# Swaps in a minibinder against a class II aldolase/adducin domain

The target is a class II aldolase/adducin N-terminal domain-containing protein from Alphaproteobacteria.

Target sequence: MQLSADLKARLADLVKAARILELHGHSDRIWGHVAMRDPEGRGFWIKRHGISLGEVFDASDFQLTGFDGEELAGEGRRHSEWPIHGEVLLARPDLNFTAHTHPFYGSIYSAVSGPLRYVRAASPLPPPRYEGSSELITSRERGAEIAEALGDGTEMFMRNHGVVFAGETALDMVRTGIEMEEKCQQMLVVSGSGLDWAWPGDDEEKRKRTDVKGRGRDDALWDHYQRILARAEQAGDIRLARGPVPKD

Starting binder: MRLVREAMRQLTPEDRERVLKFIERYRERHGGKDISSEQILQYIYYLYRRSTGEDPRDNPFFRRLRRR

Predicted structure:
């Protein structure tokens, strides 16, 4: 398949994003998927079904899907929850990368009763949660409900299910997902400790959100994640290359 | 910018307000830098579809914008 240089570069970033997420708590066997807006406006590129995030090796592991669900390019089966990505990208033209995963702490935290909070609050509060169902999001109507719940944020929970997160760049998406899992772990640990704990309050949280926004575009952070990935590949902690072709 | 103003007329007053808020929130996140007219049009298309149930590409006015 012939791909423009720009598209090849963007898909290479999506490959890295998938694999970095695999290494940072977002592994869930063959489930979990990342997507990216097609720069030519045809739809979005999404991981093919049947492989893990860590088994994404190159552009051939993605499928081009139209926003209406048309299968435009790529091989294999597609994730039934593709409408999450399509509808979020339609609702948020400022975002280019999306993910839906079932990280261990984030999935548990998605089921907590009442308003969600983070011990280290660096994002909109309370974190948004889709309350409608824990069922699969297999229709555009349900995908639109996800997009509505996300609102103008970049991360959200799906009650009793998992998480959705997004970014303008691959780094923005990856950082958000990694930080979500860390914050969920921190919250679960402090809640389980039996210790009283403090939440800093609305005014302090608003000031902190402003500060954090400026730090999220740091090229050095993307380089850091790429070095982590490269070391894991060299050490054999994640597969460097595709093995024998899986049967469909 | 002229295409954005014309497209805004297809929206309800409530949805026009949503567009203005979207632009302002983007500006806040990017140190005062404006979102592109193309991205604004995509948001208008989204709101139109959500509000009416119709594909904006089936509306004669929006079909002129096919390059997007």

Every structure and binding outcome here is computed, and none has been measured.

## Step 1: I35T and R49H

Are I35T and R49H likely to hurt the interaction with the target?

Prediction: Yes, badly. Arg49, in the binder's third helix, forms a salt bridge with the target's Glu87, whereas the shorter, mostly neutral histidine holds no steady contact. Loop residue 35 gives up a faint touch on the target's Asp94, and the binder's Gln39 loses hold of the target's Pro93. Either swap could be responsible, and neither is kept.

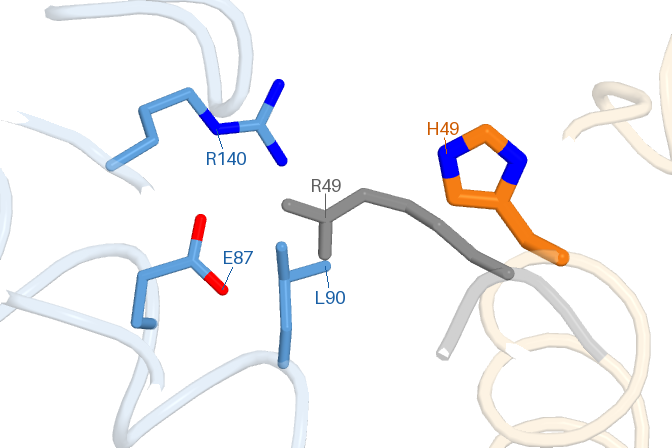
R49H near the target's Glu87, Leu90 and Arg140, with the old side chain gray, the new one orange and target residues blue. These views use one predicted model apiece and draw its polar contacts as dashes; a bond that most other predictions lack is treated as absent in the text.

## Step 2: Y26Q and Y46R

Following Y26Q and Y46R, how does the binder compare with the best design so far?

Prediction: It binds far worse. Tyr26, in the second helix, rests against the target's Asp94, and Tyr46, in the third, covers the target's Leu90 and Ala91. With both rings replaced, the binder cannot be placed reliably. A charged arginine plausibly suits that nonpolar patch poorly. The starting design stays.

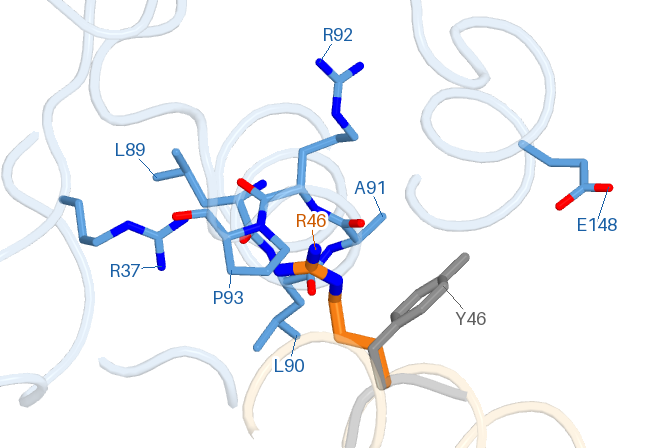
Y46R laid onto the earlier pose, near the target's Leu90, Ala91 and Pro93.

## Step 3: Y26A and R50H

How do Y26A and R50H alter recognition of the target?

Prediction: Recognition worsens sharply, and no dependable binding position emerges. Alanine removes the ring that lies against the target's Asp94, while histidine replaces a third-helix arginine paired with the target's Glu148. The two effects cannot be separated, and both swaps are dropped.

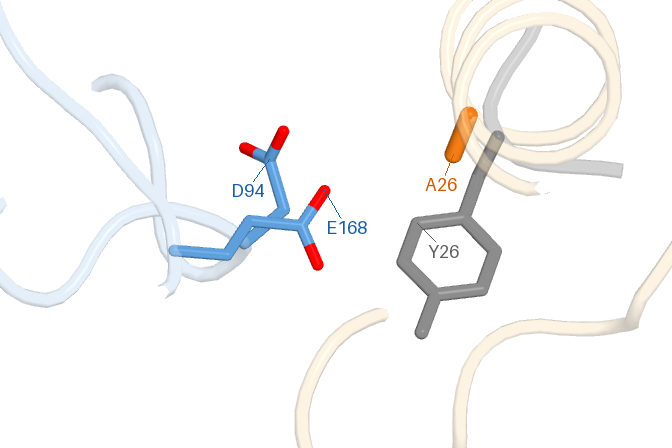
Y26A beside the target's Asp94 and Glu168.

## Step 4: R25H and Y46L

Is the R25H and Y46L variant a weaker or stronger partner?

Prediction: Much weaker, it appears, with its placement uncertain. The swaps remove the second helix's salt bridge from Arg25 to the target's Asp152, and the ring over the target's Leu90 and Ala91. Leucine is still nonpolar but may cover that patch less well. Neither is kept.

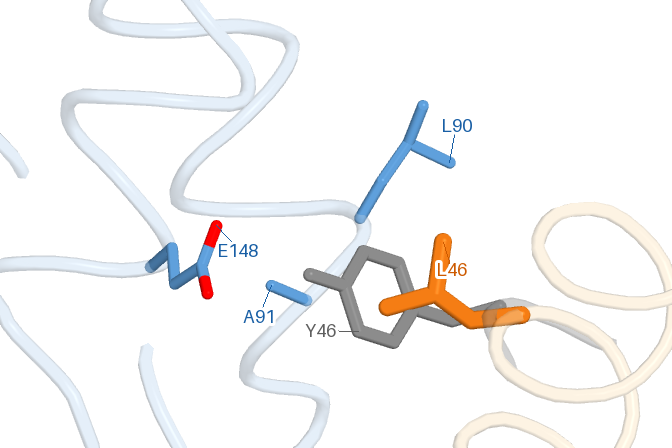
Y46L beside the target's Leu90, Ala91 and Glu148.

## Step 5: Q39N

What happens to predicted affinity when Q39N is introduced?

Prediction: Affinity rises. In the third helix, Gln39 touches the target's Pro93 and hydrogen-bonds to its backbone. Asparagine, one carbon shorter, does both and also meets the target's Arg37.

The binder shifts, bringing its Ile35 and Ile40 against the target's Pro93 and its Glu38 against the target's Gly41. Its Arg29 leaves the like-charged target Arg92, while its Arg25 and Gln42 lose some packing. The shorter amide probably allows a snugger fit. Q39N is carried forward.

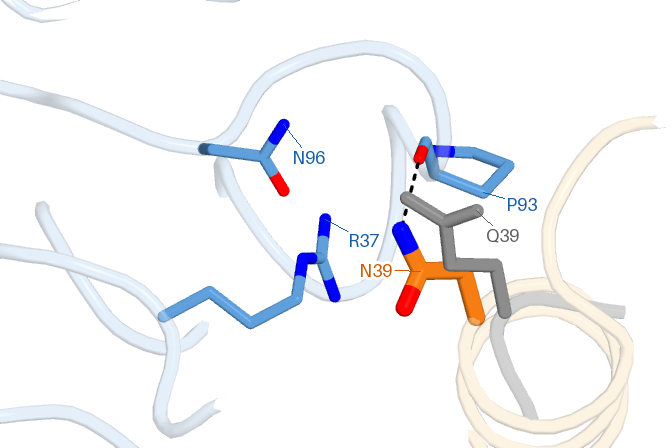
Q39N with the old binder laid onto the new pose, near the target's Arg37, Pro93 and Asn96.

## Step 6: Y45R and Y46L

Would you expect Y45R and Y46L to harm the interaction?

Prediction: Yes, severely, leaving no trustworthy placement. Tyr45 has no steady target contact here, while its neighbour in the third helix, Tyr46, lies on the target's Leu90 and Ala91. That makes the loss of Tyr46 the likelier cause, although it is not tested alone. Both swaps are dropped.

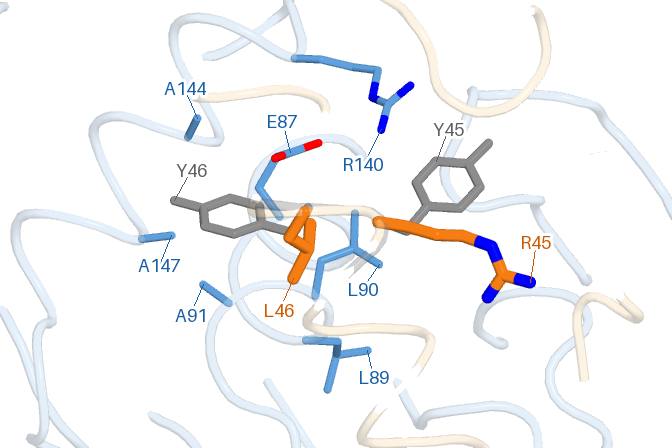
Y46L and Y45R laid onto the earlier pose, near the target's Glu87, Leu90, Ala91 and Arg140.

## Step 7: E38I and R50L

With E38I and R50L, how does binding compare with the best design so far?

Prediction: It binds better. Both third-helix positions become nonpolar. Glu38 sits against the target's Gly41, whereas Ile38 only grazes the target loop from Pro39 to Gly41. Leu50 trades the salt bridge to the target's Glu148 for a light touch on its Ala144.

The binder's Gln42 gains a hydrogen bond to the backbone of the target's Gly41. Removing a negative charge near the target's Glu40 may also help, but neither swap can take sole credit. Both are kept.

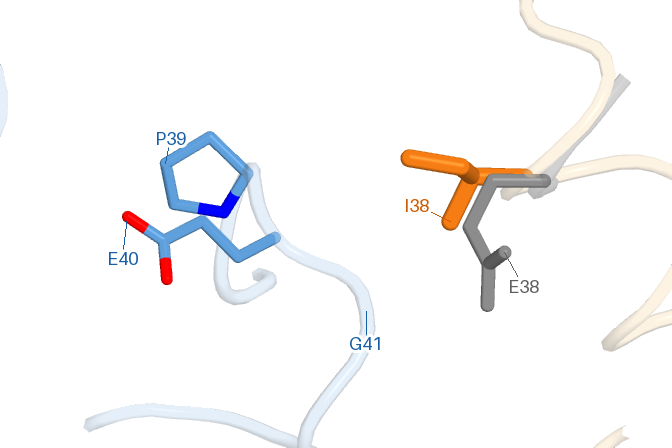
E38I beside the target's Pro39, Glu40 and Gly41.

## Step 8: I35E and Q42M

What do I35E and Q42M do to recognition?

Prediction: Recognition worsens. Gln42, in the third helix, hydrogen-bonds to the target's Arg37 and Gly41 backbone and leans on its Phe67. Methionine lacks the amide and keeps only the Phe67 contact. Glu35 still meets the target's Pro93 but loses Ile35's contact with the acidic Asp94.

The binder's Asn39 also loses a hydrogen bond to the target's Asn96, and its Ile40 leaves the target's Pro93. New packing between binder Ile38 and target Glu40 apparently cannot compensate. Neither swap stays.

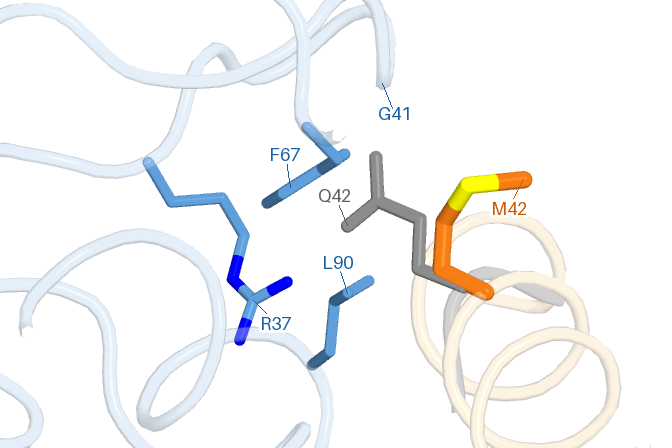
Q42M among the target's Arg37, Gly41, Phe67 and Leu90.

## Step 9: Y26F and R49Q

Do Y26F and R49Q make a weaker or stronger partner?

Prediction: A far weaker one. Phe26 preserves the ring contact with the target's Asp94. Neutral Gln49, however, loses the salt bridge to the target's Glu87 and only brushes its Arg140, and the binder's Arg57 loses packing with the target's Asp68. Together with step 1, this suggests that Arg49 is valuable despite the positive Arg140 nearby. Both swaps are dropped.

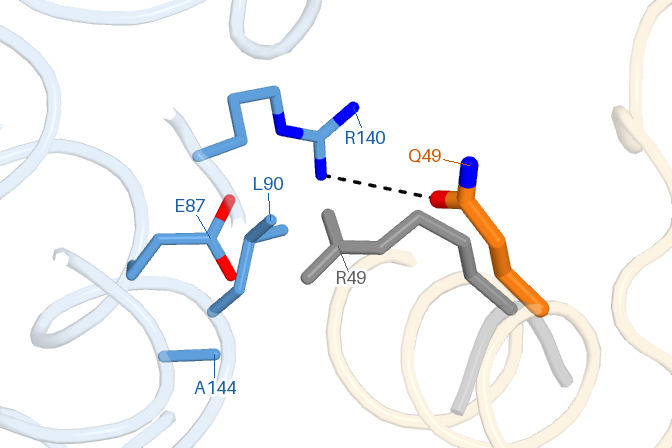
R49Q near the target's Glu87, Leu90, Arg140 and Ala144.

## Step 10: F22R and E54R

How does predicted affinity respond to F22R and E54R?

Prediction: Affinity rises. In the second helix, Phe22 lies against the target's Pro93 and Asp94. Arginine keeps the Pro93 contact and adds a salt bridge to the target's Asp152, though it comes close to the target's Arg92. Loop position 54 has no steady contact before or after.

The binder's Arg29 now pairs with the target's Glu168, and its Tyr45 hydrogen-bonds to the target's Asp68. Added positive charge plausibly suits these acidic surroundings, though each swap's share is unknown. Both are carried forward.

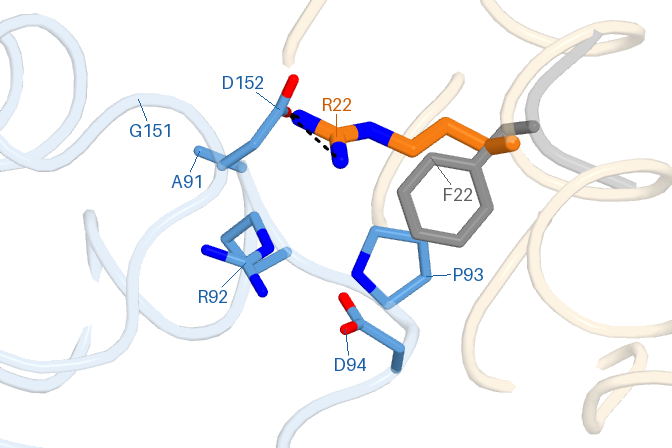
F22R near the target's Arg92, Pro93, Asp94 and Asp152.

## Step 11: R25H

Is R25H alone likely to hurt the interaction?

Prediction: No, it probably stays about the same. Histidine gives up Arg25's packing and salt bridge with the target's Asp152, but the binder's Arg22 may make that pairing dispensable. This hints that Y46L did the damage in step 4, although that design lacked Arg22. Arg25 is retained.

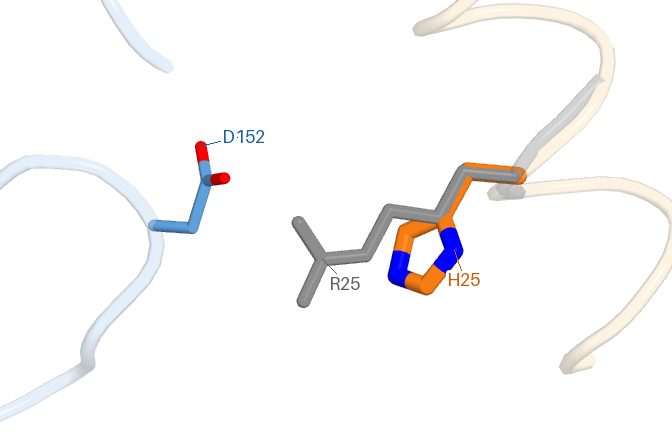
R25H beside the target's Asp152.

## Step 12: I38R and Y43T

After I38R and Y43T, how does the binder compare with the best design so far?

Prediction: It binds far worse and has no reliable placement. Tyr43, in the third helix, spans the target's Ala91 and Pro93, a surface that the small threonine probably cannot cover. Arginine at 38 puts a long, charged chain where isoleucine only skims the target's Pro39 to Gly41. Either could contribute, and neither is kept.

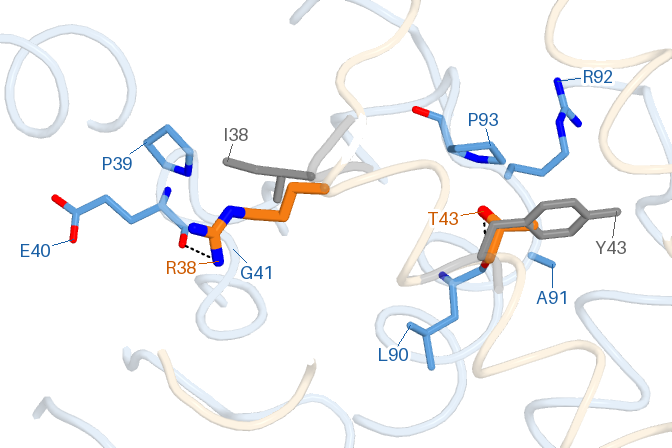
Y43T and I38R near the target's Pro39, Glu40, Gly41, Ala91 and Pro93.

## Step 13: I35M

How does I35M change recognition of the target?

Prediction: Recognition worsens greatly, and the binder's position becomes uncertain. Ile35 nestles against the target's Pro93 and Asp94. Methionine is also nonpolar, but unbranched and more flexible, so shape or loop stiffness may matter more here than greasiness. Ile35 stays.

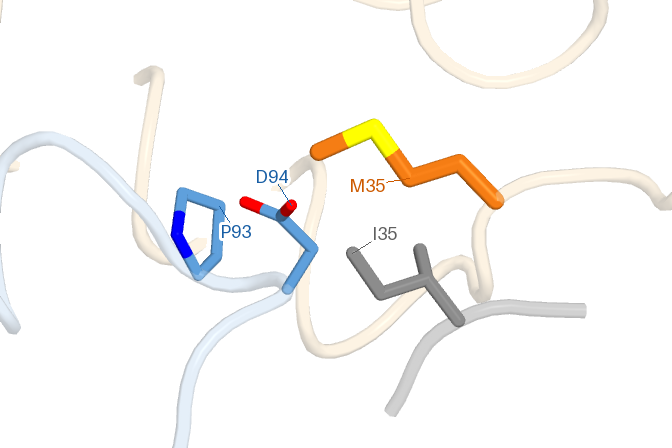
I35M beside the target's Pro93 and Asp94.

## Step 14: I35P and R57A

Is the variant with I35P and R57A weaker or stronger?

Prediction: Apparently neither. Pro35 has no steady contact with the target's Pro93 or Asp94. Ala57, also in a loop, gives up arginine's packing and salt bridge with the target's Asp68, and the binder's Tyr45 loses its hydrogen bond there too. The contacts do not explain why this is tolerated, though rigid proline may hold the loop in a useful shape. The best design so far is unchanged.

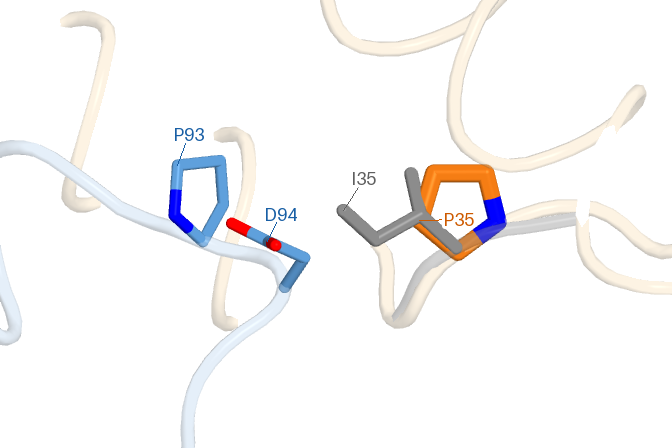
I35P beside the target's Pro93 and Asp94.

## Step 15: Q42N and Y46E

What becomes of predicted affinity with Q42N and Y46E?

Prediction: Affinity falls steeply, and no credible arrangement is found. Asparagine may be too short for Gln42's hydrogen bonds to the target's Arg37 and Gly41. Glutamate replaces the ring over the target's Leu90 and Ala91 with a negative charge, probably a poor match. Both swaps are dropped.

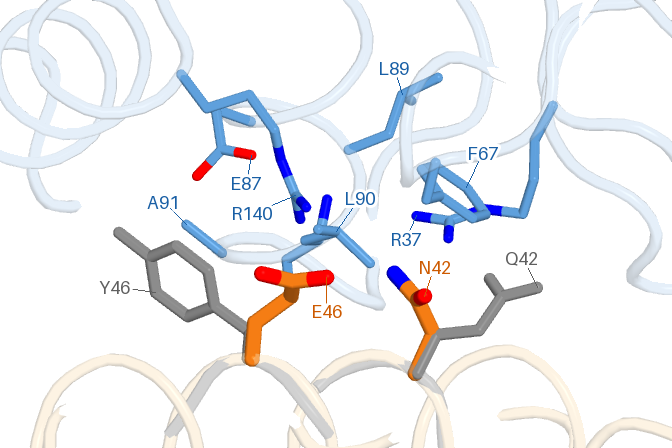
Y46E and Q42N laid onto the earlier pose, near the target's Arg37, Phe67, Leu90 and Ala91.

## Step 16: R29L and I35N

Are R29L and I35N likely to weaken the interaction?

Prediction: Yes, greatly. In the second helix, Leu29 exchanges a salt bridge to the target's Glu168 for packing against its Asp94. Asn35 leaves the target's Pro93 and Asp94 and just grazes its Pro39. Hydrogen bonds from binder Asn39 to target Asn96 and from binder Tyr45 to target Asp68 disappear. A new one from binder Arg22 to the target's Ala91 backbone seems too little to offset this. Neither swap is kept.

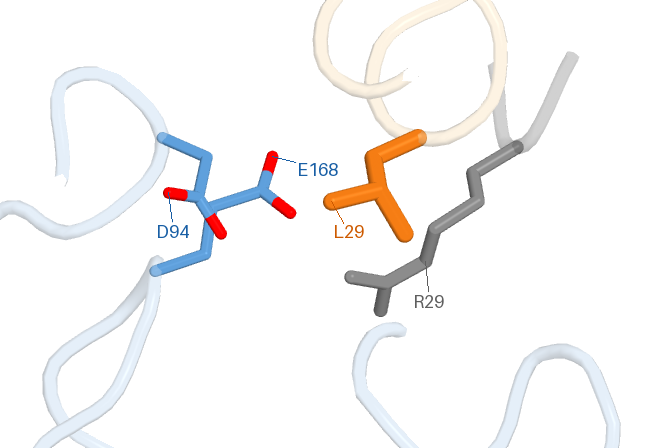
R29L near the target's Asp94 and Glu168.

## The best design overall

The design from step 10 carries F22R, E38I, Q39N, R50L and E54R. It is predicted to bind far better than the starting binder, with a confidently modelled interface.

Final binder: MRLVREAMRQLTPEDRERVLKRIERYRERHGGKDISSINILQYIYYLYRLSTGRDPRDNPFFRRLRRR

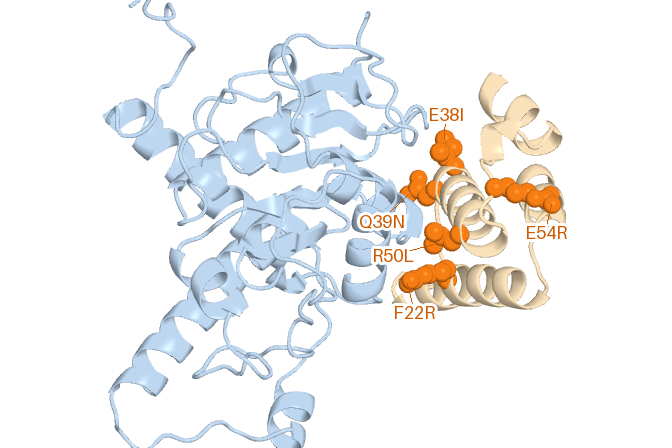
The final complex, with the target pale blue, the binder pale orange and side chains that differ from the start as orange spheres.

## What this target wants from a binder

The predictions favor a third helix that covers the target's Leu90, Ala91 and Pro93 with tyrosines at 43 and 46, and a ring at binder position 26 against the target's Asp94. They favor a short amide at 39 for the target's Pro93 backbone and Asn96, and a longer one at 42 for its Arg37 and Gly41. Binder position 35 suits isoleucine, with proline apparently tolerated, and nonpolar residues at 38 and 50 help as a pair.

Around this centre, the predictions favor arginines at 22, 29 and 49, facing the target's Asp152, Glu168 and Glu87. The salt bridges from binder positions 25, 50 and 57 appear dispensable in the designs tested.

They argue against small or charged replacements for the interface tyrosines, against losing the charge at 49, and against methionine or polar residues at 35. Only the swaps Q39N, R25H and I35M are tested alone, so the other preferences remain inferences from paired changes.